The target was a peptidase inhibitor I78 family protein from Pseudomonas.

Target sequence: MTTDILGPIRHLIGNRYVPGVKAYISELTGFTIVTGPDEITTSEVNPKRLKIRCDSTGYISSFHIG

Starting nanobody, numbered sequentially like the target: QVQLQESGGGLVQAGGSLRLSCAASERIDDDYVVGWFRQGPGKEREFAAAILWFNGFPYYADSVKGRFTISRDNDKNTVYLQMNSLKPDDTAVYYCAAYVIYNIYTVDTEKNYDYWGQGTQVTVSS

Folding the sequences together gives this model.
């Protein structure tokens, strides 16, 4: 029984990534900066940014705030 | 460095409502989580609600969902806990707490919270 910031979107892990999912993730978490796995970002830490990570076959594998 | 001060506790009849406030001594930065924990008589302190400061997104324990609403006011540097449909089991000392995210996403674990207020007593009579 654990409540966390990413709880509302954990059900997306294992699903195929499509760019439209960014808006859905934004709605469920309140993050307005949501980046997909193919988007280039700098290495700076941004606590308002939610990164979507995918495995090599294009399925969502994890999320990271930074 | 952040100091937290709770207010708004008191005695209320079952079914009643009460609003708690938590004022911070300094401006709360965007990477903070602010939460409410409570400790009833003879019980361990438990999570009630939390809010991610920068976007106001709330998180609730199952025991309070639908009855409590957490919110924040950027201008007043204050977090609120609106408690409706109060039950005797809600009787507790309510503590405001905060921590900086830094890869700590679990909001219901009290050991993750670095800053704590002194608590405010809420008593719900039957």
């Amino acid at each position: 029984m654990t409540t966390d910031i990413l709880g509302p979107i954990r059900h997306l892990i294992g699903n195929r990534y499509v760019p439209g999912v960014k808006a859905y993730i934004s709605e469920l978490t309140g993050f307005t900066i949501v980046t997909g796995p193919d988007e280039i970002t700098t290495s700076e830490v941004n606590p308002k940014r939610l990164k979507i990570r995918c495995d090599s076959t294009g399925y969502i594998s994890s999320f990271h705030i930074g | 460095q952040v100091q937290l001060q709770e207010s708004g506790g008191g005695l209320v009849q079952a079914g009643g409502s009460l609003r708690l406030s938590c004022a911070a001594s300094e401006r709360i930065d965007d990477d903070y989580v602010v939460g409410w924990f409570r400790q009833g008589p003879g019980k361990e302190r438990e999570f009630a609600a939390a809010i991610l400061w920068f976007n106001g997104f709330p998180y609730y324990a199952d025991s309070v969902k639908g009855r409590f609403t957490i919110s924040r006011d950027n201008d007043k540097n204050t977090v609120y806990l609106q408690m409706n449909s109060l039950k005797p089991d809600d009787t507790a000392v309510y503590y405001c707490a905060a921590y900086v995210i830094y890869n700590i996403y679990t909001v219901d674990t009290e050991k993750n919270y670095d800053y704590w207020g002194q608590g405010t007593q809420v008593t719900v009579s039957s």

All structures and binding effects here were computed rather than measured, and may be mistaken.

## Candidate 1

We began with F57I in the binder's CDR2, which ranked worse than the start. Phe57 had rested against the target's Leu28, Thr29 and Gly30, where a helix gives way to a loop. With isoleucine, no reliable complex emerged, perhaps because this patch suits a broad, flat ring.

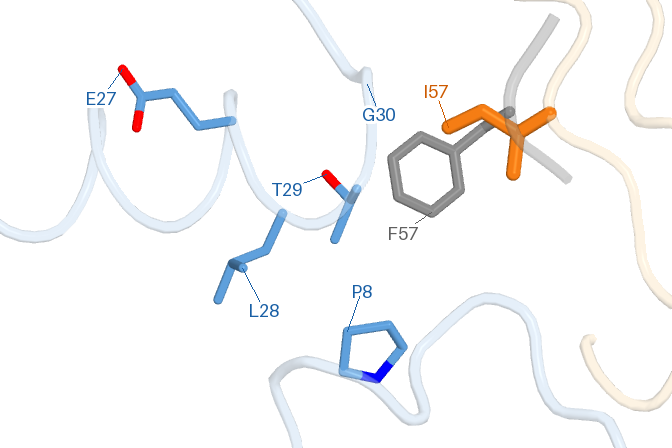
F57I near the target's Leu28, Thr29 and Gly30, with the old side chain gray, the new one orange and target residues blue. In every panel, a dashed line is a polar contact in that particular model; the description keeps to bonds found in a majority of the models.

## Candidate 2

F57W, paired with T106Q in CDR3, ranked better and became the best design so far. Trp57 covered the same target patch, and Gln106 still touched the target's Thr2. Elsewhere, the binder's Asn55 and Asp108 lost some contact. A wider ring may have helped, but we could not separate the changes.

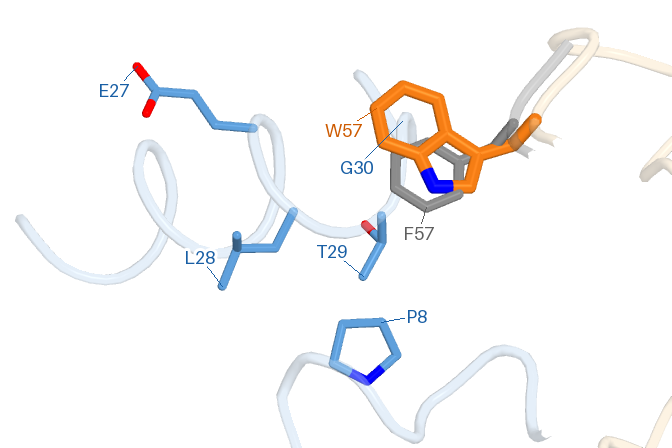
F57W beside the target's Leu28, Thr29 and Gly30.

## Candidate 3

Next came F54Y in CDR2 and D108E in CDR3, together expected to hurt. Phe54 had leaned on the target's Phe31 and Lys48, while Asp108 had hydrogen-bonded to its Thr3 backbone. No dependable pose remained to show whether the added hydroxyl or the longer acid was responsible.

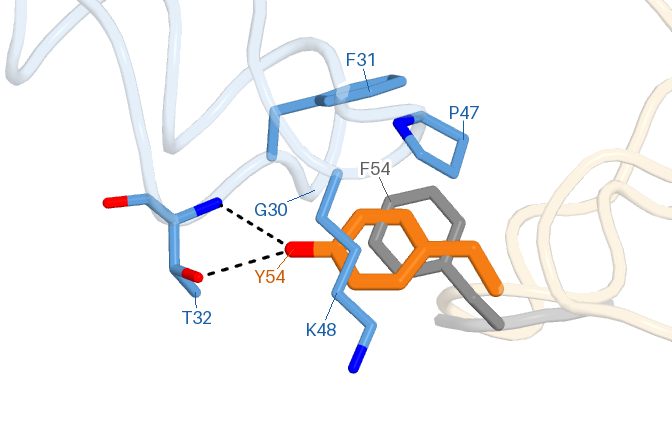
F54Y near the target's Phe31 and Lys48.

## Candidate 4

Y102H, in CDR3, ranked about level with the best design so far and was not kept. Neither ring touched the target consistently, so there was probably little to gain or lose.

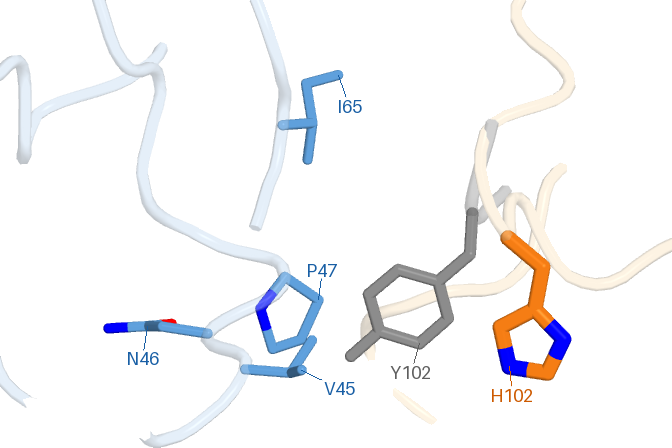
Y102H with the target's Val45, Pro47 and Ile65.

## Candidate 5

Y105T, also in CDR3, was superior by the score, and we carried it forward. Tyr105 had reached across to the target's His64 and Ile65. Threonine gave those up and hydrogen-bonded to the target's Asp4 and Arg10, packing against Ile5 and Leu6 and preserving the backbone bond to Ile5.

Meanwhile, the binder's Asn103 took up contacts with His64 and Ile65, and its framework Phe47 met Thr3, though some packing on Thr2 and Thr3 disappeared. The smaller side chain apparently found polar partners nearby while making room for a neighbour.

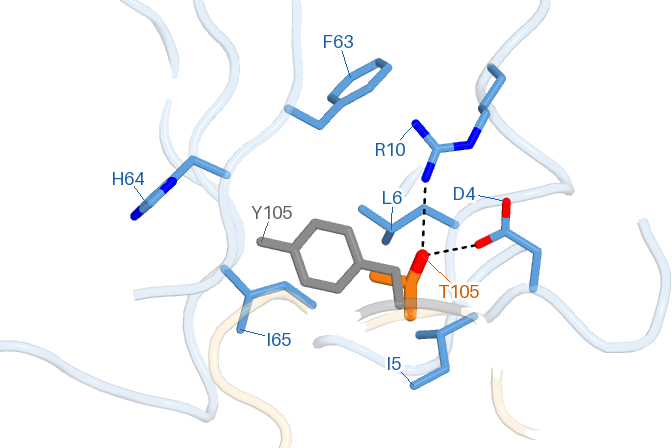
Y105T among the target's Asp4, Ile5, Leu6, Arg10, His64 and Ile65.

## Candidate 6

Combining D31N in CDR1, Y59L in CDR2 and D108I in CDR3 gave a far lower rank. The original residues had touched the target's Pro47, Ile5 and Thr3, respectively. Isoleucine could not reproduce aspartate's side-chain hydrogen bonding, but without a trustworthy pose, the cause stayed open.

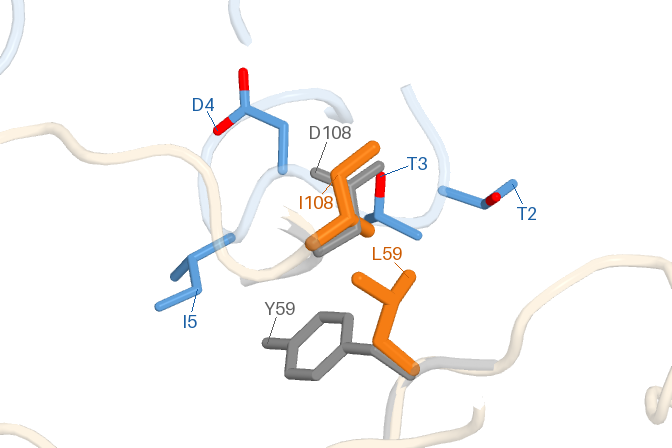
Y59L and D108I, laid onto the earlier design's pose, near the target's Thr3 and Ile5.

## Candidate 7

On its own, Y59I in CDR2 ranked worse. Isoleucine kept tyrosine's contact with the target's Ile5 and even added Thr3. The contacts did not explain the drop, though the ring's shape may have mattered.

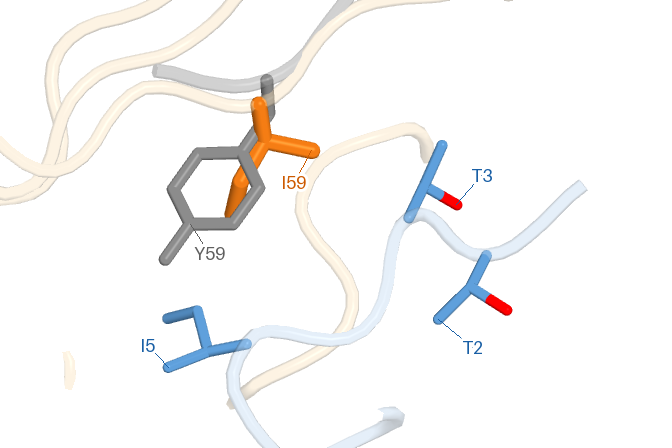
Y59I beside the target's Thr3 and Ile5.

## Candidate 8

N55R in CDR2 with D108N in CDR3 was expected to hurt badly. Arg55 retained the hydrogen bond to the target's Gly30 backbone, and Asn108 retained the one to Thr3. The binder's Tyr102 gained the target's Val45, but Leu52 lost Phe31 and Thr105 lost its packing on Ile5. That loosening, or the shift toward positive charge, may have been costly.

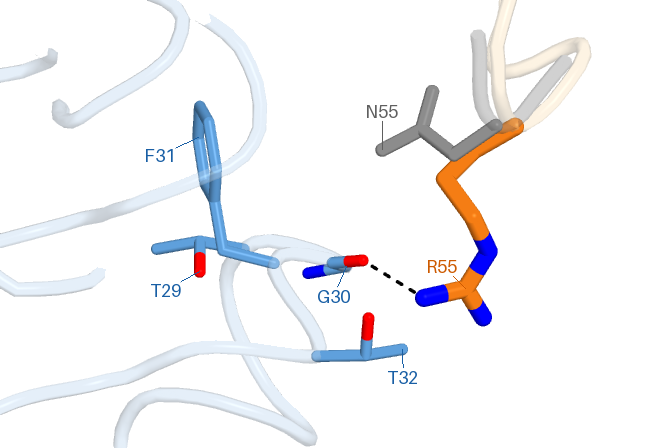
N55R near the target's Thr29, Gly30 and Phe31.

## Candidate 9

With D31G in CDR1, the design ranked higher and became the best so far. Asp31 had rested on the target's Pro47, which glycine only grazed. Less contact was no obvious explanation. Perhaps removing a charge beside a nonpolar ring helped, or glycine let the loop relax.

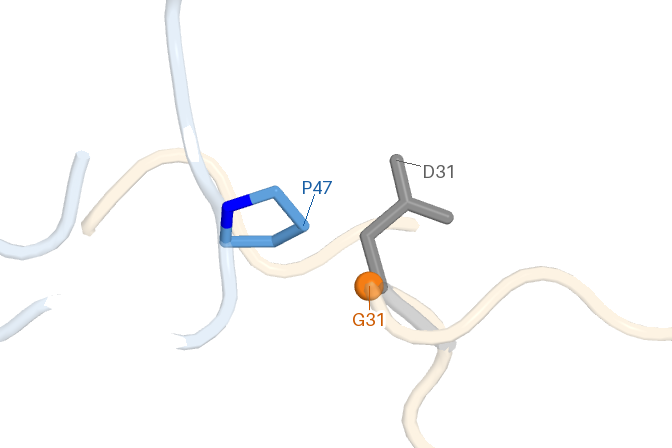
D31G next to the target's Pro47.

## Candidate 10

The CDR3 pair T105R and Q106L was far inferior by the score. Arg105 formed a salt bridge with the target's Asp4, but brought its positive charge close to the target's Arg10, formerly threonine's hydrogen-bond partner. Leu106 still touched Asp4 but lost the hydrogen bonds Gln106 had by then made to Thr3. Repulsion and lost bonding could both have contributed.

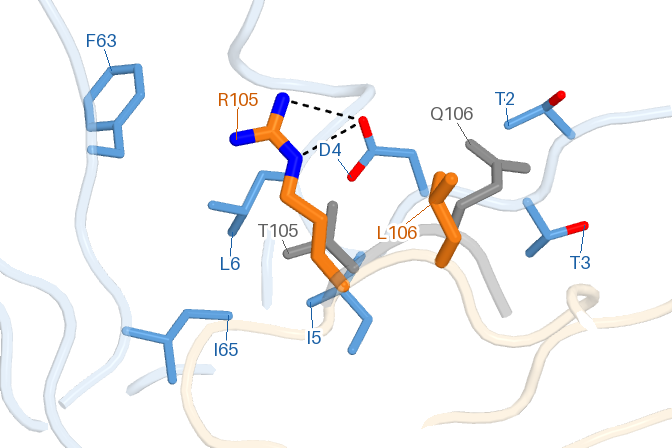
T105R and Q106L near the target's Thr3, Asp4 and Leu6.

## Candidate 11

I101V, Y102N and T109D, all in CDR3, together ranked better and were carried forward. Val101 stayed on the target's Ile5 but no longer reached Ile65. Positions 102 and 109 had no lasting target contact before or after. The contacts left this gain unexplained, and no single change could claim it.

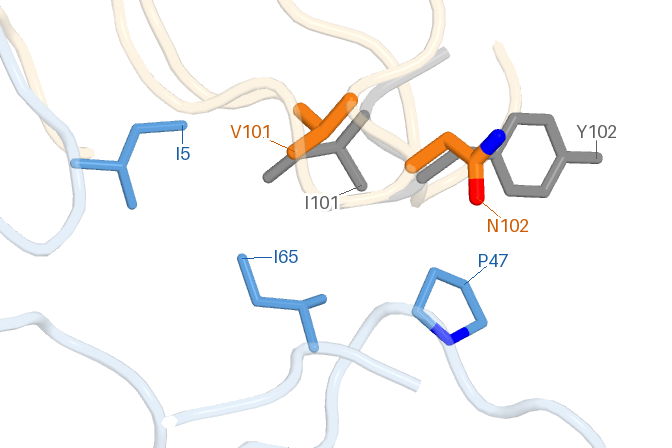
I101V and Y102N with the target's Ile5, Pro47 and Ile65.

## Candidate 12

V33I in CDR1 left the rank essentially unchanged and was set aside. Valine had only brushed the target's Ile5. The larger isoleucine packed against it, but the binder's Leu52 lost its own contact there, suggesting an even trade.

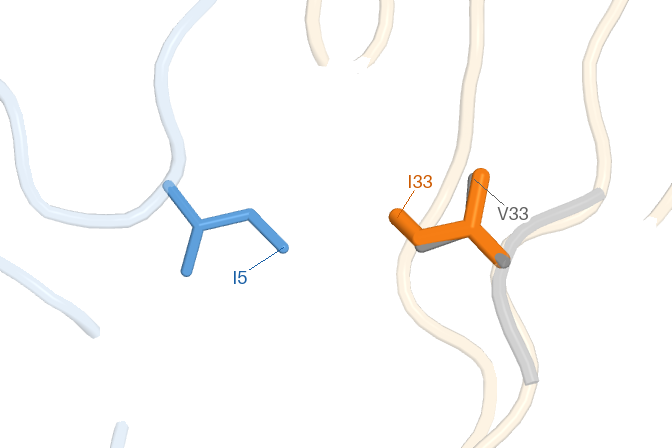
V33I beside the target's Ile5.

## Candidate 13

G31R in CDR1, with P58I and Y59V in CDR2, ranked much worse. Gly31 had skimmed the target's Pro47, Pro58 had made no regular contact, and Tyr59 had pressed on its Ile5. The new complex could not be placed with confidence. Added bulk, a lost proline constraint and a missing ring were all possible causes.

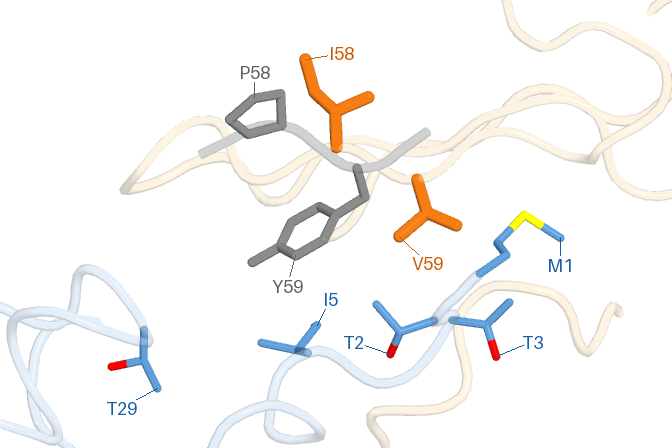
Y59V and P58I near the target's Thr3, Ile5 and Thr29.

## Candidate 14

N103L in CDR3 was expected to hurt. Asn103 had nestled against the target's strand, hydrogen-bonding to His64 and the Ile65 backbone. Leucine, similar in size but nonpolar, made no sustained contact. The amide therefore seemed to be what held this position against the strand.

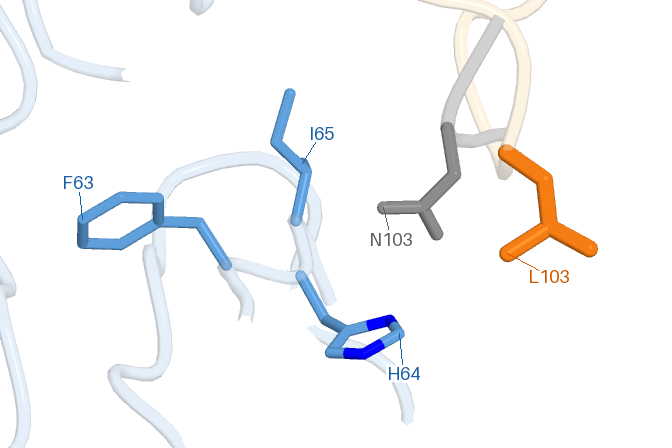
N103L beside the target's His64 and Ile65.

## Candidate 15

V33I returned in CDR1 alongside N112Y in CDR3, and the pair ranked about even with the best design so far, which stayed. Once more, Ile33 gained the target's Ile5 as the binder's Leu52 lost it. Neither residue at position 112 engaged the target steadily.

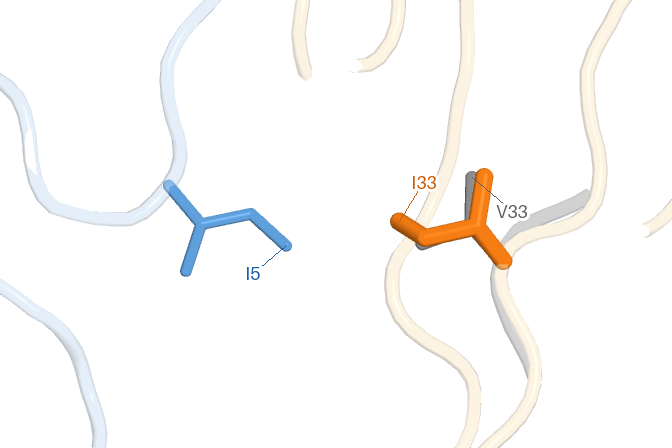
V33I next to the target's Ile5.

## Candidate 16

Changing CDR2 through N55I, W57L and Y59M lowered the rank sharply. Ile55 touched the target's Gly30 and Phe31 but lost the hydrogen bond to the Gly30 backbone. Leu57 scarcely reached the patch tryptophan had covered, while Met59 spread onto the target's Thr2 and Thr3. The binder's Asp30 also lost its salt bridge to Lys48. The new nonpolar contacts apparently could not repay these losses.

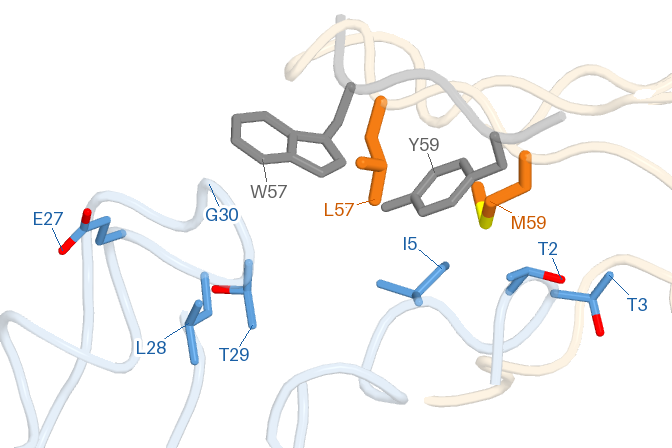
Y59M and W57L near the target's Thr2, Thr3, Ile5, Thr29 and Gly30.

## Candidate 17

V100S and N112Y in CDR3 were expected to make little difference and were not adopted. Neither position held on to the target before or after. The binder's Asn55 gained contacts with the target's Thr29 and Gly30, without evident benefit.

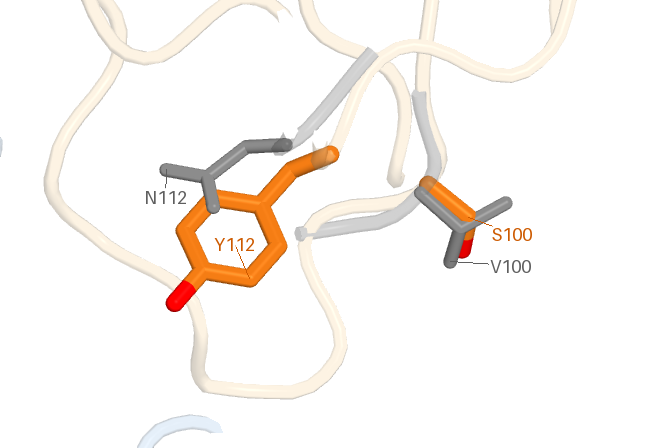
V100S and N112Y, with no target residue close enough to be drawn.

## Candidate 18

W57L in CDR2, together with N103V and T105Y in CDR3, was greatly inferior by the score. Leu57 hardly met the target's Thr29 and Gly30, and Val103 let go of its His64 and Ile65. The restored Tyr105 reached Ile65 but gave up the bonds to Asp4 and Arg10. Each change removed interactions, so the cost may have been shared.

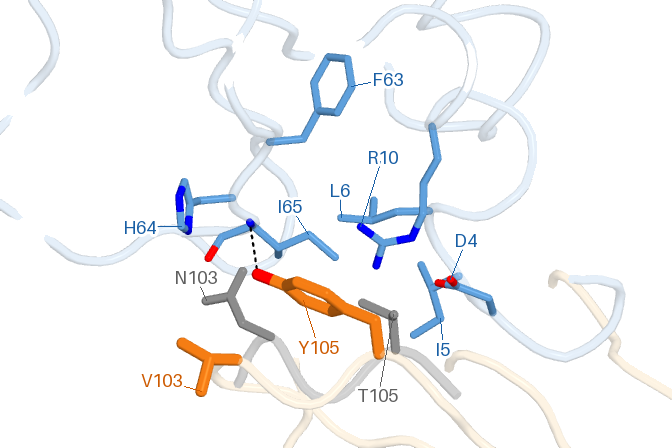
T105Y and N103V among the target's Asp4, Arg10, His64 and Ile65.

## Candidate 19

L52I in CDR2 with T105V in CDR3 ranked far lower. Ile52 kept the target's Ile5 but lost its Phe31. Valine is nearly threonine's shape, and it preserved the packing and backbone bond, but without a hydroxyl it lost the bonds to the target's Asp4 and Arg10. That pointed to the hydroxyl's value, although L52I could also explain the fall.

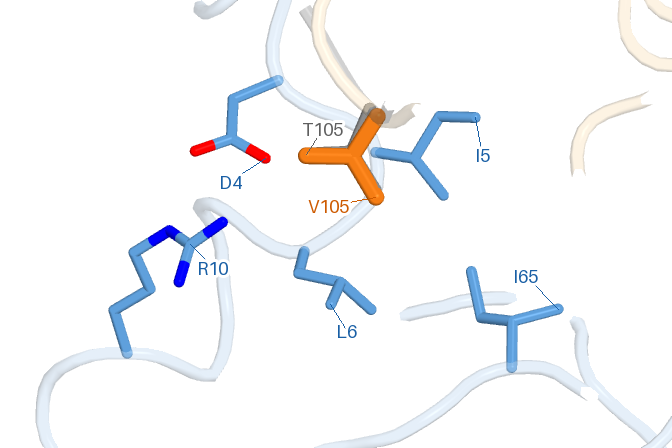
T105V near the target's Asp4, Ile5, Leu6 and Arg10.

## The design and its target

The best design overall was candidate 11, carrying D31G, F57W, I101V, Y102N, Y105T, T106Q and T109D. It ranked far better than the start, with a confidently predicted interface.

Final sequence: QVQLQESGGGLVQAGGSLRLSCAASERIDDGYVVGWFRQGPGKEREFAAAILWFNGWPYYADSVKGRFTISRDNDKNTVYLQMNSLKPDDTAVYYCAAYVVNNITQVDDEKNYDYWGQGTQVTVSS

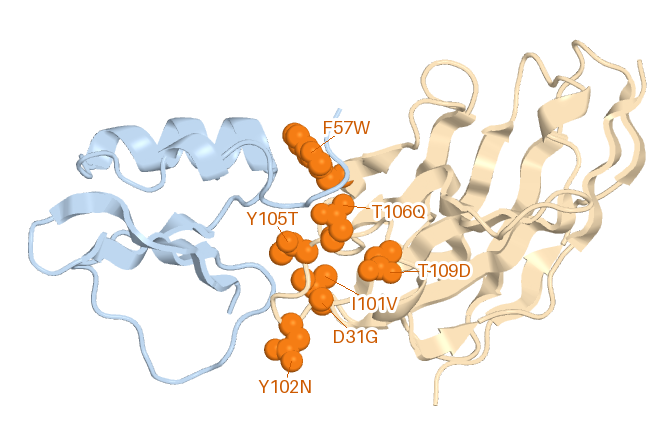
The final complex, with the target pale blue, the binder pale orange and side chains that differ from the start as orange spheres.

So what did the predictions favor? At the centre, the binder's CDR3 paired with the target's N-terminal backbone, Thr105 with Ile5 and Val107 with Thr3. The target's Ile5 gathered nonpolar packing from Leu52, Tyr59, Val101 and Val107. Around it, compact polar side chains were preferred: threonine at 105 for the target's Asp4 and Arg10, asparagine at 103 for its His64 and Ile65, and glycine's lack of any side chain at 31, near its Pro47. The binder's Gln106 and Asp108 also stayed against Asp4 and Thr3, although neither was tested alone.

In CDR2, the predictions favored rings at 57, over the target's Thr29 and Gly30, and at 59. The binder's Phe54 and Leu52 covered the target's Phe31, Asn55 bonded to its Gly30 backbone, and Asp30 in CDR1 paired with its Lys48.

They disfavored aliphatic replacements at 57, 59 and 103 and, on evidence from combined changes only, a positive charge near the target's Arg10 or the loss of the hydroxyl at 105. Extra contacts alone were a poor guide to which design would rank higher.